User: What is the target, and where does the antibody meet it? These are the sequences.

Target: MNQFQSPPVISVEELGIRLDQDPDGLQLIDVREPQEVEIAYIEGFEVLSLSKFEQWSREIAQNFDPHKETLVLCHHGMRSEQMCLWLLNNGFTNVKNITGGIAAYSAKVDRRIPQY

Starting antibody Fv: VH: QVQLQQSGAELVRPGTSVKMSCKAAGYTSTRFYIGWIKQRPGHGLEWIGDILIKNGKTNYNEKFKVKATLTADTSSVTAYMQLSSLTSEDSAIYYCTREKHKISRYWGQGTLVTVSA VL: DIVMTQSPSSLAMSVGQKVTLSCKSSQSLKYDKSSLKFLAWYQQKPGQSPKMLVYFASVPRSGVPDRFIGSGSGTDFTLTISSVQAEDLADYFCQQIFEYPFTFGAGTKLELK

Here is the predicted structure of the unmutated complex.
């Protein structure tokens, strides 16, 4: 049980490398709302919007391997941090928060991705 | 597997136009760029421009902005490049690429254009 | 436009020799506060499309032999082939991916001596 701890993290620079080298070895979750995804998106992420949490959370063990490396994305890294903690408390053993979210990814890895 | 299939070679006359295609297969989304690159013997590689398949947004090398027109068909996941007012300087192999993190990660087989009187 | 200067234009080597290829950019290829260097290296054999070998200056593409080593910073970049093999005889190009247009160097031809 993970109490009072921050989840492990991954930098956006490392994410950029990992997405190229072995994306099939990763579970990639984006917890942003659909309107945000229409503005800016990183290819390969499955969108599990927090507004729909009640719908997808009951099926998460059916749709994801709780022991496979799971990276969680949001806009700035705050919503995804909370989701990482929830996953760790719900049977996931290998979860990382993407530090700075898609905003940092846009600024440091791929400036073709819009800021918003 | 990402695969890019380009249209066949073109033998064309000066002053005409040619349109070539680049069809992507093995994709699960349309949120990616197709880049275009010119290669002439002795002149290396020149980046022409790119296009986002989802919405047709283009970025051009200013050198090619008048010469080349990039379009896309999202439903068939196909990018097109038209070259206008052809001259002998346009005789080259033209590659399409899938750009990942702006890197030309995957390359088509090339389309040879020969401009001959 | 960022000018990419490669040297030498050609190089003749024997199998097993160490080769160092140079690529210089007219400006820095690093975003502020990013650890990434926005340069890629490509190999092109006769009659073939180019293949990416190294991206972000030093990260090899999966499946690229360990003998290919990218390095550099600022404006000065190198591709080192630690022990050249016969199949490495090709043209090598660098490309900056820092800003539009994504310009290439003129290339280096690696030949058998």
């Amino acid at each position: 049980m993970n109490q009072f701890q921050s989840p492990p993290v991954i930098s956006v620079e490392e994410l950029g490398i990992r997405l190229d080298q072995d994306p099939d070895g990763l579970q990639l979750i984006d917890v942003r709302e659909p309107q945000e995804v229409e503005i800016a998106y990183i290819e390969g992420f499955e969108v599990l919007s927090l507004s729909k949490f009640e719908q997808w959370s009951r099926e998460i063990a059916q749709n994801f391997d709780p022991h496979k490396e799971t990276l969680v994305l949001c806009h700035h890294g705050m919503r995804s941090e909370q989701m990482c903690l929830w996953l760790l408390n719900n049977g996931f053993t290998n979860v990382k928060n993407i530090t700075g979210g898609i905003a940092a990814y846009s600024a440091k890895v791929d400036r073709r991705i819009p800021q918003y | 597997q990402v695969q890019l299939q380009q249209s066949g070679a073109e033998l064309v006359r000066p002053g005409t136009s040619v349109k070539m295609s680049c069809k992507a297969a093995g994709y699960t989304s349309t949120r990616f760029y197709i880049g275009w690159i010119k290669q002439r013997p002795g002149h290396g590689l020149e980046w022409i421009g790119d296009i986002l398949i989802k919405n047709g947004k283009t970025n051009y090398n200013e050198k090619f902005k008048v010469k080349a027109t990039l379009t896309a068909d999202t439903s068939s996941v196909t990018a097109y490049m038209q070259l206008s007012s052809l001259t002998s300087e346009d005789s080259a192999i033209y590659y399409c690429t899938r750009e990942k993190h702006k890197i030309s990660r995957y390359w088509g087989q090339g389309t040879l254009v020969t401009v001959s009187a | 436009d960022i000018v990419m200067t490669q040297s030498p234009s050609s190089l003749a080597m024997s199998v097993g020799q160490k080769v160092t290829l140079s690529c210089k950019s007219s400006q820095s290829l690093k975003y502020d506060k990013s650890s990434l260097k926005f340069l890629a290296w490509y190999q092109q054999k006769p009659g073939q499309s180019p293949k990416m070998l190294v991206y972000f200056a030093s990260v090899p593409r999966s499946g690229v032999p360990d003998r290919f080593i990218g390095s550099g910073s600022g404006t000065d970049f190198t591709l080192t082939i630690s022990s050249v093999q016969a199949e490495d005889l090709a043209d090598y190009f660098c490309q900056q991916i820092f800003e539009y247009p994504f310009t290439f160097g003129a290339g280096t031809k690696l030949e058998l001596k």

Reply: The target is a rhodanese-like protein from Crocosphaera watsonii, possibly a single domain of it. The site includes a helical stretch from E13 to Q21, the region from V37 to E43, and a helix bearing Y105, K108 and V109 that leads into a loop with R111 and R112.

Antibody residues carry H: or L: for the heavy or light chain, and target residues have no prefix. Numbering is sequential along each chain. All structures and outcomes here are computed, with no laboratory measurement behind them. Each design is compared with its parent, the best design so far.

User: What does H:R105K do in CDR-H3?

Reply: Predicted affinity holds about level. The arginine rests against D20 and forms a salt bridge with it. Lysine does both and adds a hydrogen bond to the D20 backbone, so either positive side chain seems to serve. The starting design remains the parent.

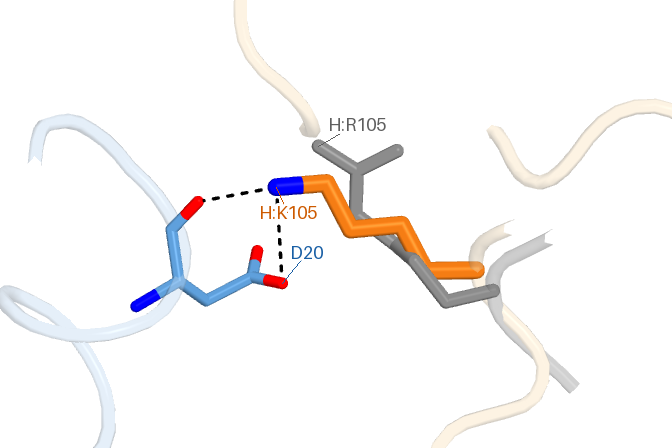
H:R105K beside target D20, with the old side chain in gray, the new one in orange and the target in blue. Each close-up shows one of several predicted models, with close polar atoms joined by dashes; the description keeps to bonds found in a majority of the models.

User: What about L:Y55L, in the framework?

Reply: This swap is predicted to be harmless, though no improvement, and is not kept. Tyrosine touches D20 and hydrogen bonds to it, while leucine keeps only the packing. The hydroxyl appears dispensable, perhaps because D20 still has H:R105 as a partner.

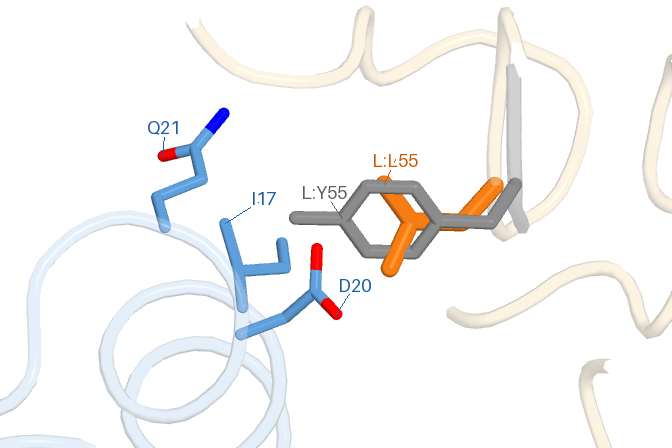
L:Y55L with target I17, D20 and Q21.

User: And L:Y31F in CDR-L1?

Reply: It is predicted to weaken binding, so the tyrosine stays. Both rings lie against K108 and R111. Elsewhere, H:R105 gains a hydrogen bond to the D20 backbone, and the L:P60 backbone loses one to Q21. The hydroxyl may suit these charged surroundings, but the ring's own contacts don't explain the drop.

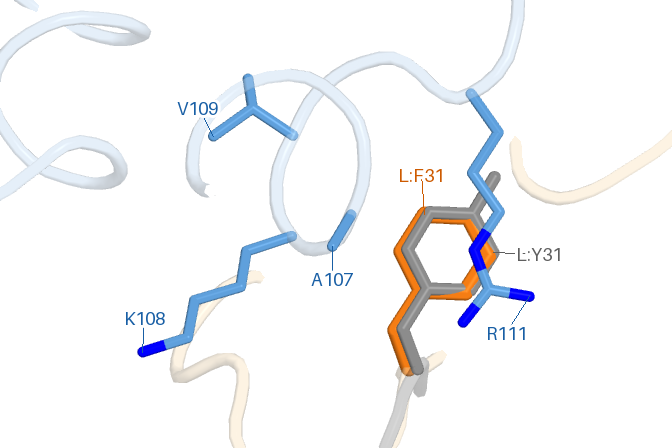
L:Y31F with target A107, K108, V109 and R111.

User: How does L:Y31R compare?

Reply: Predicted affinity falls sharply, and the parent stands. Arginine still touches R111 but gives up the packing on K108. It also brings its positive charge close to that of R111, so repulsion probably compounds the loss of the ring.

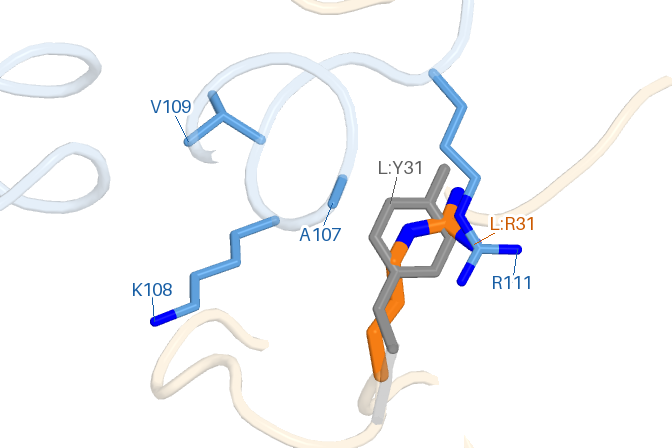
L:Y31R with target A107, K108, V109 and R111.

User: What happens with L:L36G, further along that loop?

Reply: This design is a much poorer predicted binder and is set aside. The leucine nestles against E13 and V109, bridging two parts of the site. With glycine, the antibody cannot be placed reliably, so the new contacts are unknown. Losing the nonpolar side chain and loosening the loop are both plausible causes.

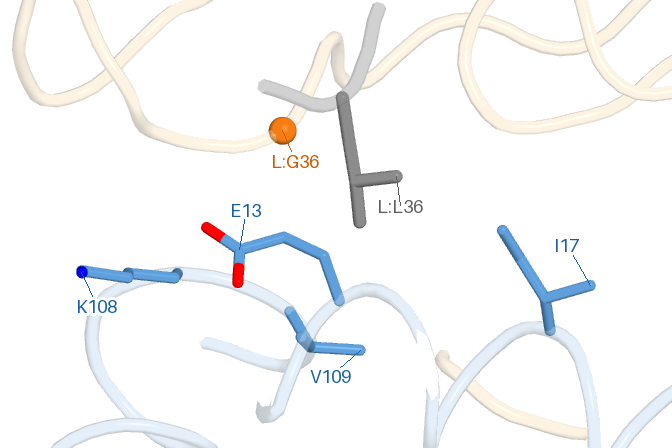
L:L36G with target E13, I17, K108 and V109.

User: Does L:F102Y in CDR-L3 change anything?

Reply: Predicted binding is essentially unchanged, as is the parent. Either ring only grazes R112, so the added hydroxyl seems to have little to work with. The bond from L:P60 to Q21 disappears here without evident cost, suggesting that it matters little.

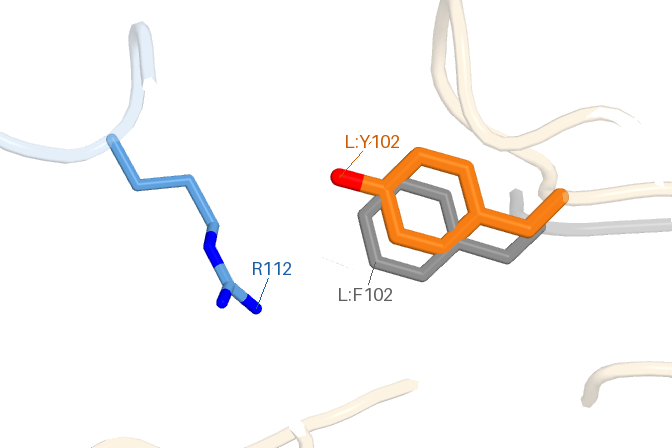
L:F102Y with target R112.

User: What about L:S34D in CDR-L1?

Reply: The swap is predicted to diminish binding and is dropped. Serine sits against K108 and hydrogen bonds to its backbone, whereas aspartate makes no consistent contact with the target. Neighboring L:S35 also loses its backbone bond to E13. H:H101 gains packing on L19 and H:R105 a bond to the D20 backbone, without making up the difference.

An acid near a lysine might look attractive, but a charged aspartate cannot donate a hydrogen bond as serine does, which may be the trouble.

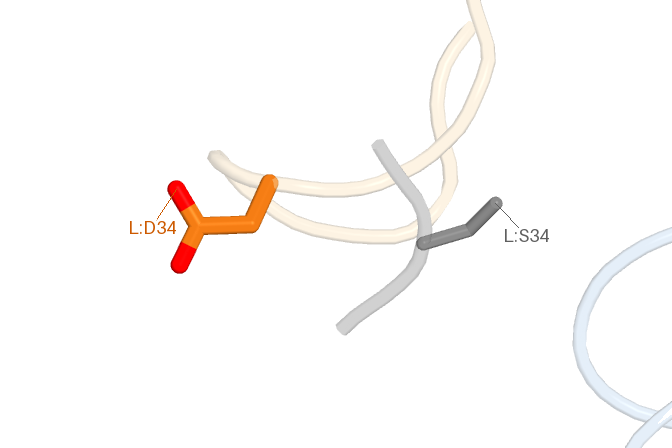
L:S34D with the old binder overlaid on the new pose, where no target residue is near enough to draw.

User: How does L:L36F fare?

Reply: Predicted affinity falls, so leucine is retained. Phenylalanine keeps the contacts with E13 and V109 and also reaches I17, but L:F56 loses its own contact with I17, and L:P60 its bond to Q21. The bulkier ring may crowd its neighbors. Taken with the glycine result, this suggests a space suited to a medium-sized nonpolar side chain.

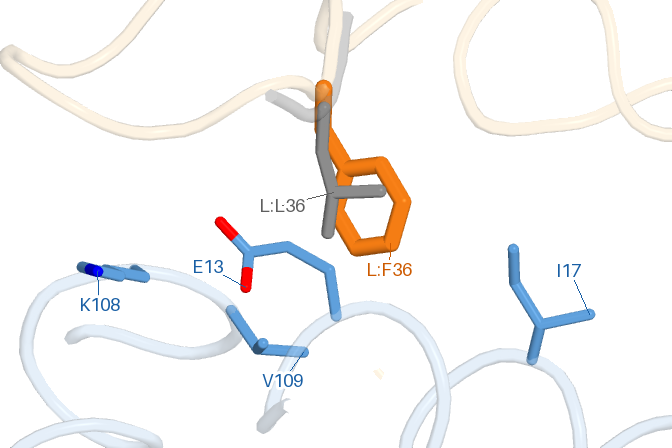
L:L36F with target E13, I17, K108 and V109.

User: And L:Y31W?

Reply: It is predicted to be harmful and is not adopted. Tryptophan covers K108 and R111 as tyrosine does and extends to A107 and V109, while L:F38 loses touch with V109. The larger ring may be taking over a neighbor's surface rather than improving the fit.

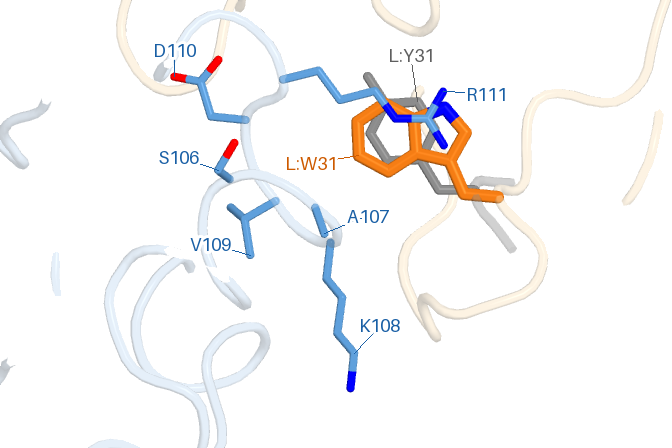
L:Y31W with target S106, A107, K108, V109, D110 and R111.

User: What does L:Y31Q give?

Reply: A poorer predicted binder, leaving the parent in place. Glutamine touches R111 and hydrogen bonds to it and to the A107 backbone, and H:R105 picks up a bond to the D20 backbone. However, the packing on K108 is gone. Polar bonds apparently don't replace what tyrosine offers, which may be a ring of suitable size with a polar tip.

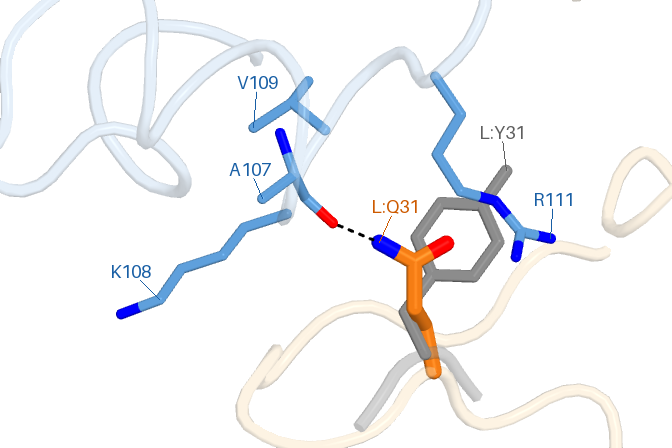
L:Y31Q with target A107, K108, V109 and R111.

User: What is the effect of H:D50A in CDR-H2?

Reply: Predicted affinity hardly moves, and the parent keeps its aspartate. That residue forms a salt bridge with R112, which alanine merely brushes. H:E99 also pairs with R112 in the parent, which may make this bridge redundant.

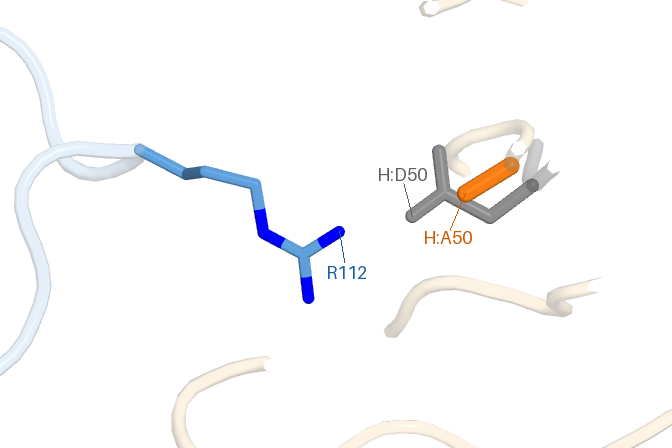
H:D50A with target R112.

User: What about H:H101Q in CDR-H3?

Reply: It is predicted to strengthen binding, and this design becomes the parent. Like histidine, glutamine lies against G16 and hydrogen bonds to the G16 backbone and to Y105. Elsewhere, L:Y100 gains a hydrogen bond to R112. The flexible amide may meet the same partners with better geometry, though the contacts alone don't establish why it helps.

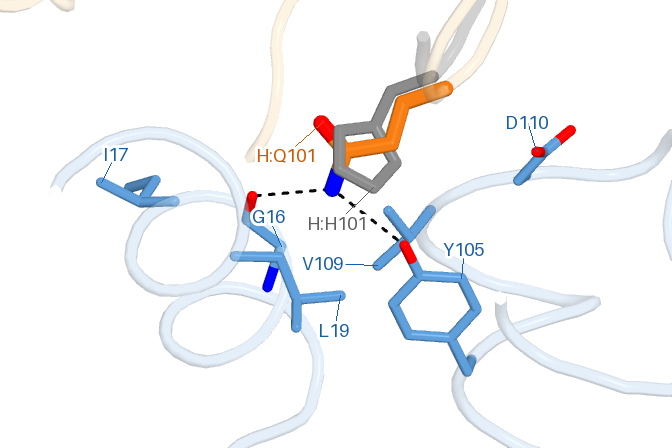
H:H101Q with target G16, I17, L19, Y105, V109 and D110.

User: And L:S35T in CDR-L1?

Reply: It is predicted to be neutral and is not carried forward. This position bonds to E13 through its own backbone, which threonine does as readily as serine. The bond from L:Y100 to R112 vanishes with no clear penalty, so it is unlikely to explain the previous gain by itself.

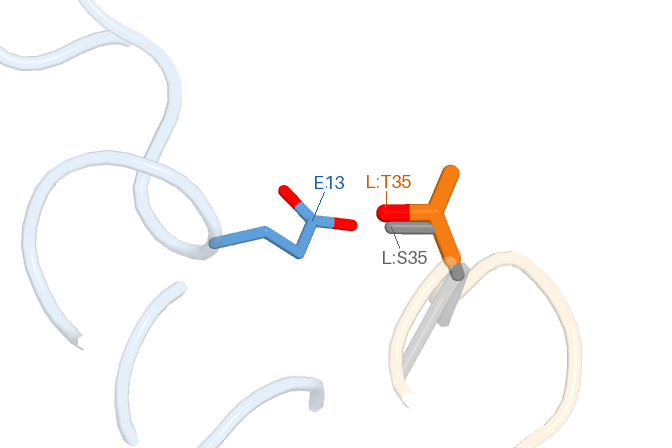
L:S35T with target E13.

User: How does L:V59A do in CDR-L2?

Reply: Predicted affinity rises, and the swap joins H:H101Q in the parent. Alanine touches I17 just as valine does, so the differences lie elsewhere. H:K100 gains packing on D20, and H:Q101 gains a hydrogen bond to D20 and packing on Y105. Meanwhile, L:Y55 loses its bond to D20 and L:F56 its contact with I17. The smaller side chain may let the antibody settle in a way that favors CDR-H3.

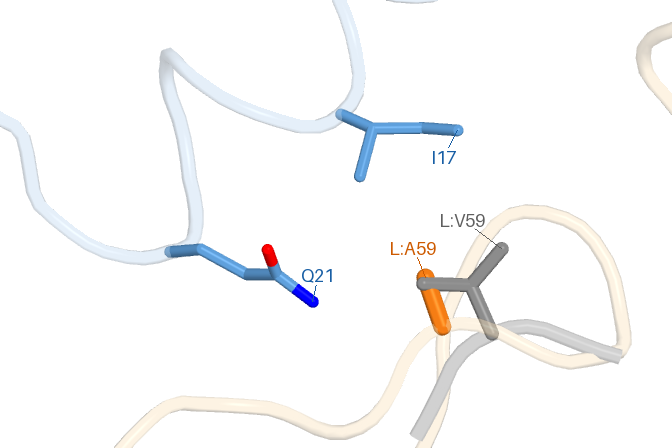
L:V59A with target I17 and Q21.

User: What happens with L:F38Q in CDR-L1?

Reply: This swap is predicted to boost binding and is added to the parent. Phenylalanine packs against V109, whereas glutamine hydrogen bonds to its backbone. H:K102 also gains a bond to that backbone, and L:F56 now rests on V109, although H:R31 loses its bond to the V37 backbone. The amide seems to satisfy a polar group that the ring cannot, while a neighbor supplies the nonpolar contact.

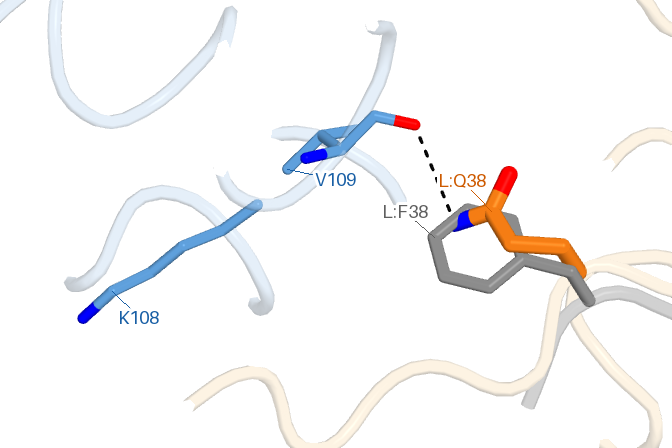
L:F38Q with target K108 and V109.

User: What does L:Y31G do on this parent?

Reply: It is predicted to weaken binding greatly and is discarded. Tyrosine here spans K108, V109 and R111, while glycine scarcely reaches R111. Both L:Q38 and H:K102 lose their bonds to the V109 backbone, and H:Q101 loses contact with L19. The ring therefore seems to help hold the surrounding interface in position.

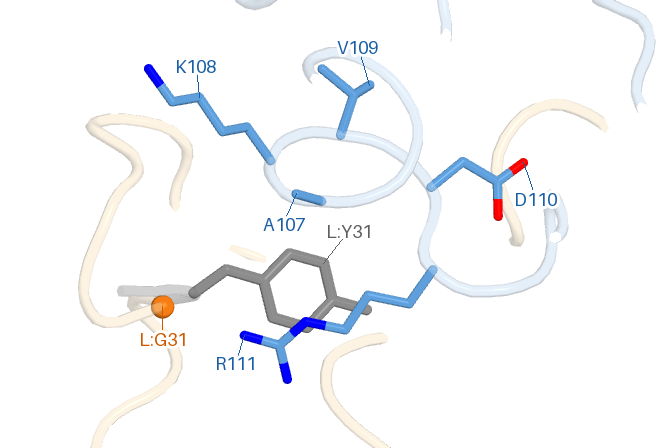
L:Y31G with target A107, K108, V109, D110 and R111.

User: Which design is best overall?

Reply: The one carrying H:H101Q/L:V59A/L:F38Q. It is a far better predicted binder than the start, and its interface is modelled with confidence.

Final sequences: VH: QVQLQQSGAELVRPGTSVKMSCKAAGYTSTRFYIGWIKQRPGHGLEWIGDILIKNGKTNYNEKFKVKATLTADTSSVTAYMQLSSLTSEDSAIYYCTREKQKISRYWGQGTLVTVSA VL: DIVMTQSPSSLAMSVGQKVTLSCKSSQSLKYDKSSLKQLAWYQQKPGQSPKMLVYFASAPRSGVPDRFIGSGSGTDFTLTISSVQAEDLADYFCQQIFEYPFTFGAGTKLELK

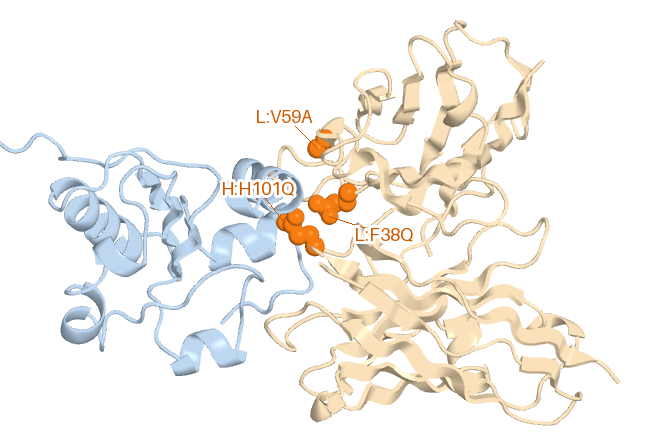
The whole final complex, with the target in pale blue, the antibody in pale orange and the side chains that differ from the start as orange spheres.

User: So what does this target want from a binder?

Reply: The predictions favor a closely fitted CDR-L1 against the stretch from K108 to R111. That means tyrosine at L:31, where every replacement tried is predicted to be harmful, a serine at L:34 to bond with the K108 backbone, and a medium-sized nonpolar leucine at L:36 between E13 and V109. They also favor glutamine at L:38 for the V109 backbone, glutamine at H:101 for G16 and Y105, and a small alanine at L:59 against I17.

Complementary charges surround these contacts in the model: H:K100 and H:R105 pair with D20, H:R31 and H:K54 with E38, H:R98 with E43, and H:D50 and H:E99 with R112. Most are untested, but H:105 accepts lysine and H:50 can lose its charge. L:35, L:55 and L:102 also tolerate the swaps tried.

The predictions argue against glycine or larger rings at L:31 and L:36, a positive charge at L:31 beside R111, and aspartate at L:34. On this surface, they favor a side chain that fits among its neighbors over one that simply touches more of the target.